# Side-chain edits in a minibinder against a YkgJ family protein

A cysteine, lying alongside a methionine, a proline and a phenylalanine, is the most distinctive residue of this site on a YkgJ family cysteine cluster protein from Bacteroidota. The binder is a 63-residue miniprotein. All structures and binding outcomes here are computed, and none is measured.

Target sequence: MNKQKQMTKSGKRAIPKPIEYLKKTYRKKGKKLTTFLRGLMIRKVRGLDSLSKELHKQAFERIDCLKCANCCTKMSPTYSKTDIKRISKHLGMTYDEYFDKYCYKDESGDIMNKKTPCQFLLKNNKCGIYEVRPSDCKNFPHTQYNDFKLYITSTHKQNIEYCPITLDIVERMHEIVIEKGKKSLSAKDARED

Starting binder: MAKIDKNGNPPFGEVAVRQVKRAKKILKEKGLTVDEYLIKAEKAGMSEEVISNIEKVLKAILS

In the starting model, the binder's N-terminal loop runs along the target and sets Phe12 against that cysteine, Cys71. Helix 1 begins at target Asp136 and continues past target Leu150 and Tyr151. Each design is made from, and compared with, the best sequence so far, called the reference. All edits are to the binder.

## 1. K6I/P11Q

There is reason to expect that K6I/P11Q makes binding neither stronger nor weaker. Binder residue 6 hydrogen-bonds to target Tyr104 through its backbone, so isoleucine keeps that bond, and it packs there as lysine did. Gln11 retains the loop's backbone bond to target Gln158, adds hydrogen bonds to Ser76, Pro77 and Thr78, and touches Met112. These bring no net gain, perhaps because polar groups must give up water to pair. The starting binder remains the reference.

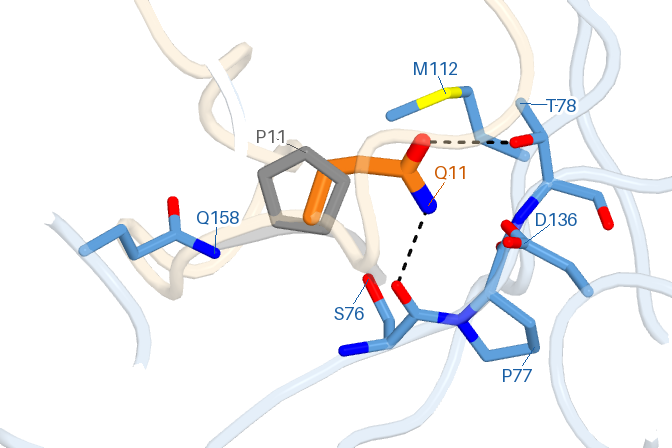
P11Q near target Ser76, Pro77, Thr78, Met112 and Gln158, with the old side chain in gray, the new one in orange and target residues in blue. Here and below, any dashes link polar atoms that lie close in one sampled model; the text goes by what most predictions agree on, which may be fewer bonds.

## 2. A16K/S47V

Modelled in complex with the target, the A16K/S47V variant appears to be a much stronger binder. In helix 1, Lys16 rests against target Ser154, which alanine only grazed. In helix 3, Ser47 had no lasting contact, whereas Val47 packs against target Arg38 and Met41. A branched nonpolar side chain plausibly suits the methionine and the hydrocarbon stem of the arginine. Binder Val17 also moves from target Leu150 to His142 and Tyr145. The gain belongs to the pair of edits, and this design becomes the reference.

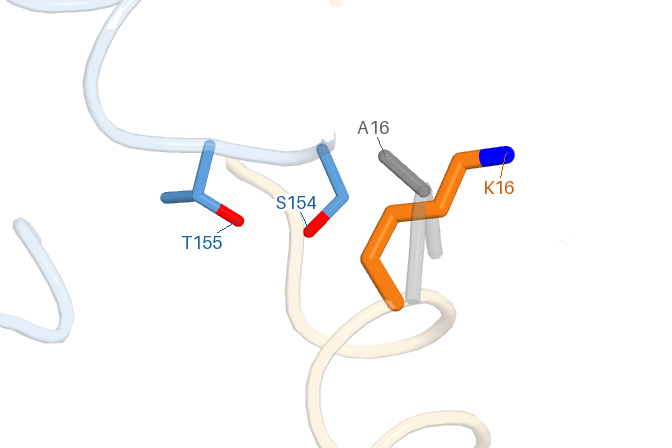
A16K beside target Ser154 and Thr155.

## 3. D5K/P10R

If D5K/P10R is made, the binder is predicted to bind about equally well. Lys5 gives up the aspartate's hydrogen bond to target Ser76, and binder Lys3 loses its salt bridges to target Asp106 and Asp110. Arg10 keeps the proline's backbone bond to Ser76 and adds hydrogen bonds to target Lys74 and Tyr162. Gains and losses may cancel, or these polar contacts may matter little. Neither edit is kept.

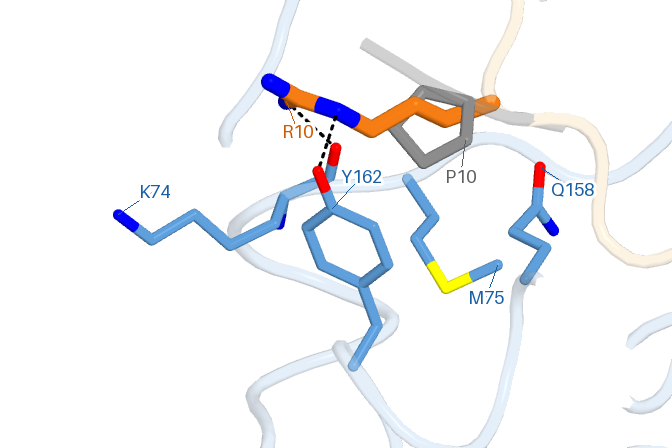
P10R among target Lys74, Met75, Gln158 and Tyr162.

## 4. P11V/Q19R

For binding to the target, P11V/Q19R is predicted to be beneficial. Val11 preserves the proline's backbone bond to target Gln158. In helix 1, Gln19 made no consistent contact, but Arg19 forms a salt bridge with target Asp110. That charge pairing is a plausible contributor, although its effect cannot be separated from the valine's. Both edits enter the reference.

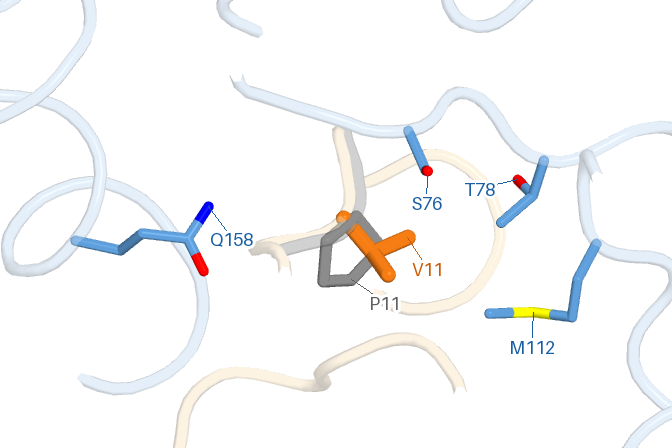
P11V with target Ser76, Thr78, Met112 and Gln158.

## 5. F12L/V47S

There is reason to expect that F12L/V47S makes binding much weaker. Leu12 touches the same target residues as the phenylalanine, including Cys71, Met75, Pro77 and Phe140, though it may fill the space less fully. Ser47 loses the valine's packing against target Arg38 and Met41, and the binder shifts on the target. Together with design 2, this points toward position 47, without excluding a cost at position 12. The reference stands.

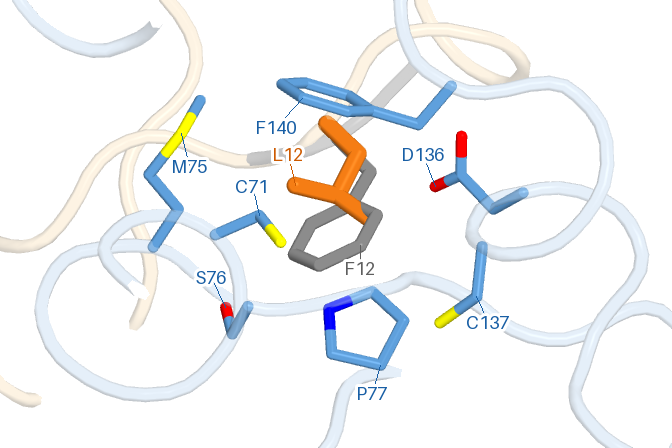
F12L among target Cys71, Met75, Ser76, Pro77, Asp136, Cys137 and Phe140.

## 6. V15I/I39M

The modelled V15I/I39M variant seems no different as a binder. Ile15, in helix 1, lies against target Thr78 and Asp110 just as valine did. In helix 2, Met39 only brushes target Ile42, against which the isoleucine packed. Both edits preserve nonpolar character, which may be why they are tolerated. Neither is carried forward.

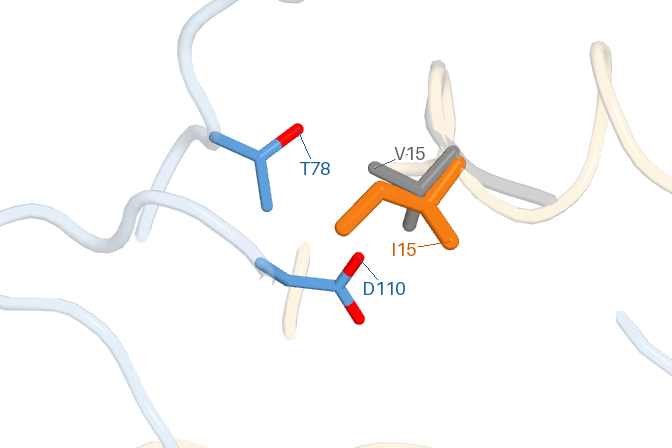
V15I beside target Thr78 and Asp110.

## 7. I4M/R18Q

With I4M/R18Q, the binder is expected to bind about as well as the reference. Loop residue 4 makes only glancing contact with target Met112, whether it is isoleucine or methionine. At position 18 in helix 1, neither arginine nor glutamine holds a steady contact in these models. With so little changed at the interface, a similar result is unsurprising, and the reference stays.

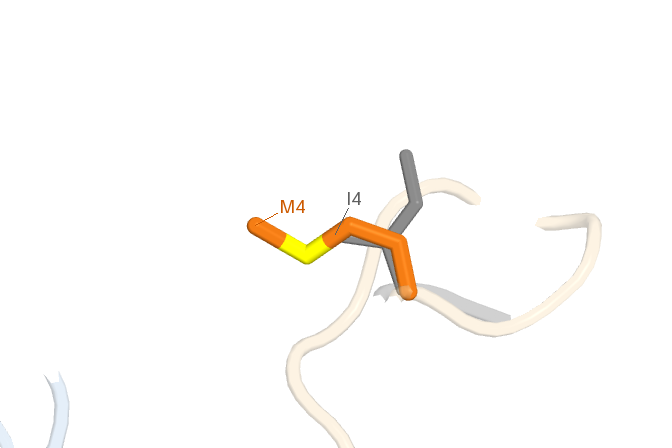
I4M, with no target residue close enough to be drawn.

## 8. L38R

L38R is predicted to be strongly detrimental to binding. Binder Leu38, in helix 2, packs against target Met41, Lys149 and Leu150, while the arginine finds no stable partner. The binder repositions, and its Gly13 loses a backbone bond to target Asp136. A long, charged side chain probably fits poorly against this largely nonpolar patch, especially beside a lysine. This single edit accounts for the loss and is discarded.

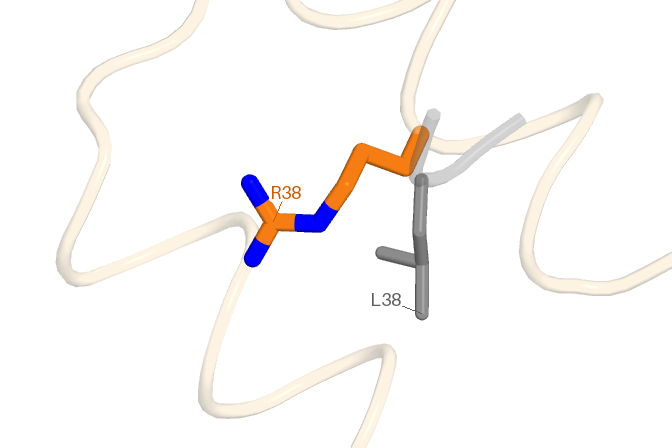
L38R, with the old binder laid onto the new pose and no target residue close enough to be drawn.

## 9. E14D/L38V

There is reason to expect that E14D/L38V weakens binding. At the start of helix 1, binder Glu14 already sits near the like charge of target Asp136. Asp14 adds hydrogen bonds to target Ser135 and the Asp136 backbone, but also comes close to another acid, Asp83. Val38 still reaches target Met41 but loses Lys149 and Leu150. Added repulsion, reduced packing or both could be responsible. The reference is unchanged.

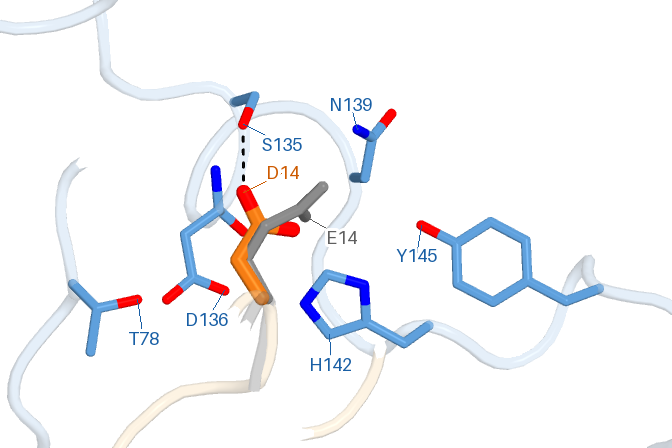
E14D near target Thr78, Ser135, Asp136, Asn139, His142 and Tyr145.

## 10. K16Q

In its modelled complex, the K16Q variant appears to be a stronger binder. Gln16 still packs against target Ser154 but lacks the lysine's hydrogen bond to that residue's backbone. Elsewhere, binder Glu14 gains a hydrogen bond to target His142, and binder Val47 a backbone bond to target Thr153, while the salt bridge from binder Arg19 disappears. The local contacts do not explain the improvement, though a neutral side chain may be easier to bury here. This design becomes the reference.

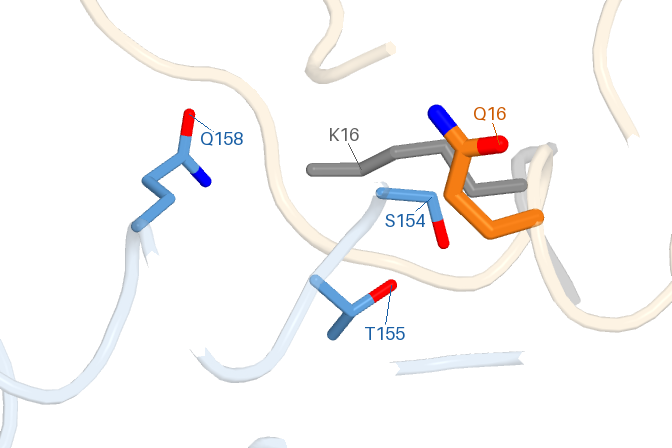
K16Q beside target Ser154, Thr155 and Gln158.

## 11. F12E/V17F

If F12E/V17F is made, the binder is predicted to bind worse. Glu12 keeps the backbone bond to target Ser76 but loses contact with Cys71 and Cys137 and brings a negative charge close to Asp136. A carboxylate seems poorly suited to this mostly nonpolar pocket. Phe17 retains the valine's packing against target Tyr145 and Tyr151 but loses His142, so it may share the cost. Both edits are dropped.

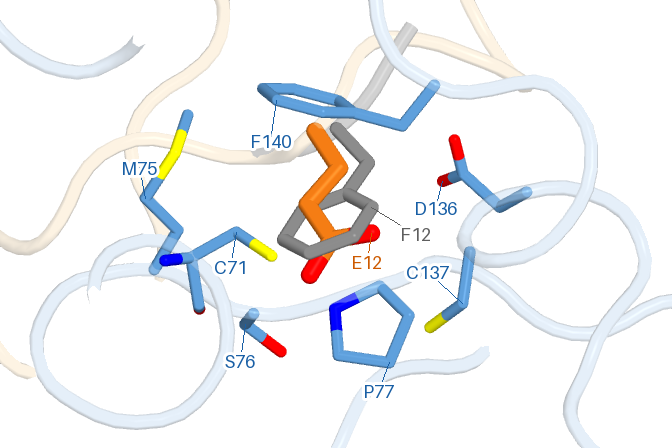
F12E among target Cys71, Met75, Ser76, Pro77, Asp136, Cys137 and Phe140.

## 12. P10F

For binding to the target, P10F is predicted to be neutral. Phe10 keeps the backbone bond to target Ser76 and the packing against Gln158 and Tyr162, but leaves Met75. Proline, arginine and phenylalanine all make that backbone bond, which suggests that the path of the loop matters more here than the side chain. The reference keeps its proline.

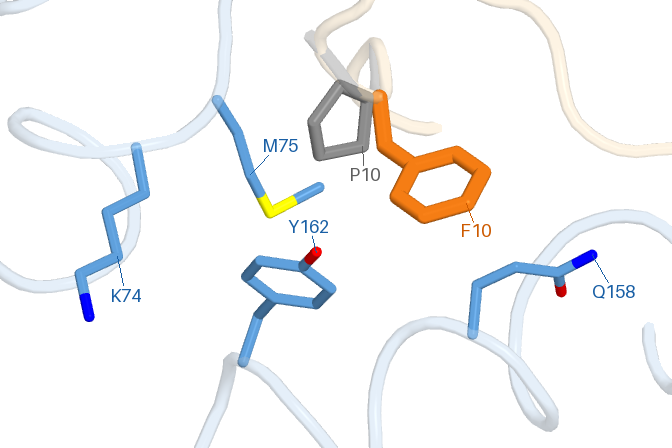
P10F among target Lys74, Met75, Gln158 and Tyr162.

## 13. P10R/E14L

There is reason to expect that P10R/E14L makes binding weaker. Arg10 keeps the backbone bond to target Ser76 but loses Met75 and lacks the extra hydrogen bonds seen in design 3. Leu14 removes the like-charge pairing with target Asp136, but replaces the glutamate's hydrogen bond to His142 with simple packing. Because position 10 has tolerated change, leucine in these polar surroundings is the likelier cause, although it is not tested alone. The reference is retained.

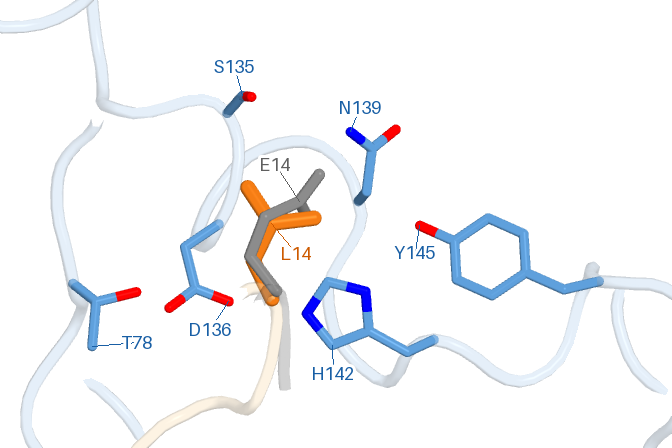
E14L near target Thr78, Ser135, Asp136, Asn139, His142 and Tyr145.

## 14. L38R/I39Y

Modelled with the target, the L38R/I39Y variant appears to be a far weaker binder. Neither new side chain holds a contact, so helix 2 gives up the leucine's packing against target Met41, Lys149 and Leu150 and the isoleucine's against Ile42. The binding pose moves as well. Design 8 indicates that L38R is enough for a loss of this kind, leaving the tyrosine's own effect unresolved. Neither edit is adopted.

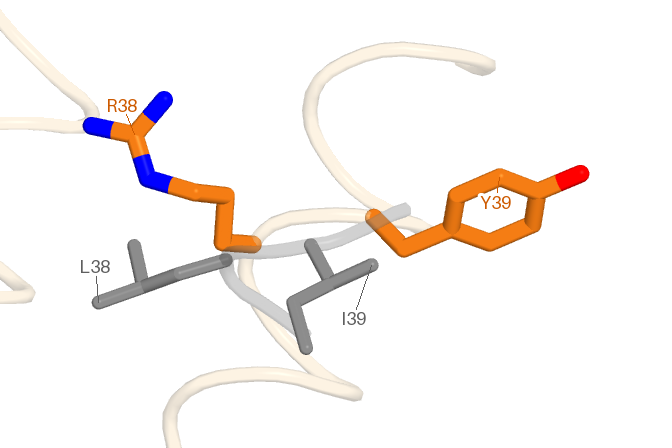
L38R/I39Y, with the old binder laid onto the new pose and no target residue close enough to be drawn.

## 15. I4Q/V47D

With I4Q/V47D, the binder is expected to bind far worse. Loop residue 4 is at the fringe of the interface both before and after the edit. Asp47 abandons the valine's contacts with target Arg38, Met41 and Thr153 and, in a displaced pose, hydrogen-bonds to target Ser108. The loss of nonpolar packing at position 47 is the likelier explanation and agrees with design 5. The reference stands.

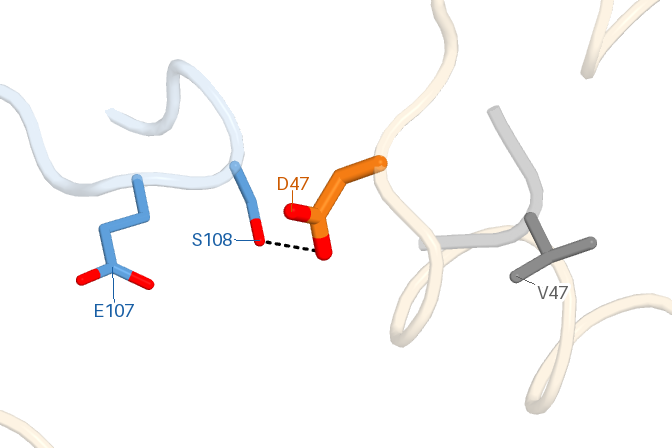
V47D beside target Glu107 and Ser108, with the old binder laid onto the new pose.

## The best design

Design 10 is the best overall, carrying P11V/A16Q/Q19R/S47V relative to the start. It is predicted to bind far better than the starting binder, and its interface is modelled with confidence.

Final binder: MAKIDKNGNPVFGEVQVRRVKRAKKILKEKGLTVDEYLIKAEKAGMVEEVISNIEKVLKAILS

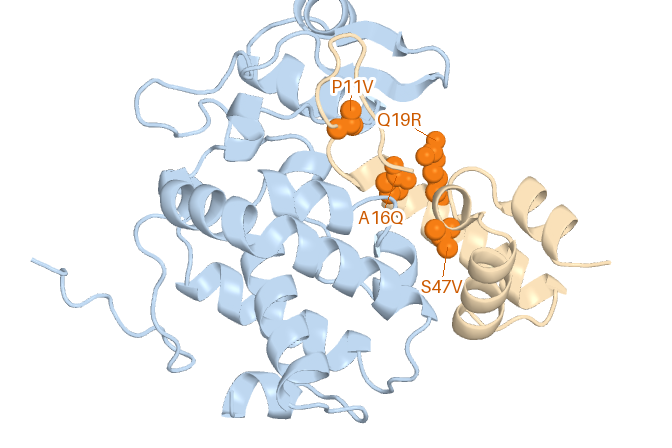
The whole final complex, with the target in pale blue, the binder in pale orange and side chains that differ from the start as orange spheres.

## What this target wants from a binder

The predictions favor nonpolar side chains on the patch around target Met41. Binder Leu38 spans that methionine and target Lys149 and Leu150, while binder Val47 covers target Arg38, Met41 and Thr153. Every design with arginine at binder position 38, or with serine or aspartate replacing Val47, shifts the pose and is predicted to bind far worse. Only L38R is tested alone.

At the other end of the site, the models favor binder Phe12 in the pocket around target Cys71, with the neighboring backbone bonded to target Ser76, Asp136 and Gln158. In helix 1 they favor Glu14 near target His142, a neutral Gln16 rather than lysine against target Ser154, and a compact Val17 against target Tyr145 and Tyr151. The evidence for positions 12, 14 and 17 comes from paired edits, as does that for Val11 and Arg19, and the Arg19 salt bridge is absent from the final model.

Binder positions 4, 6, 10 and 15 appear tolerant of the substitutions tried, and extra hydrogen bonds from the loop bring no evident reward. The predictions argue mainly against trading the nonpolar packing at positions 38 and 47, and probably at position 12, for polar or charged side chains.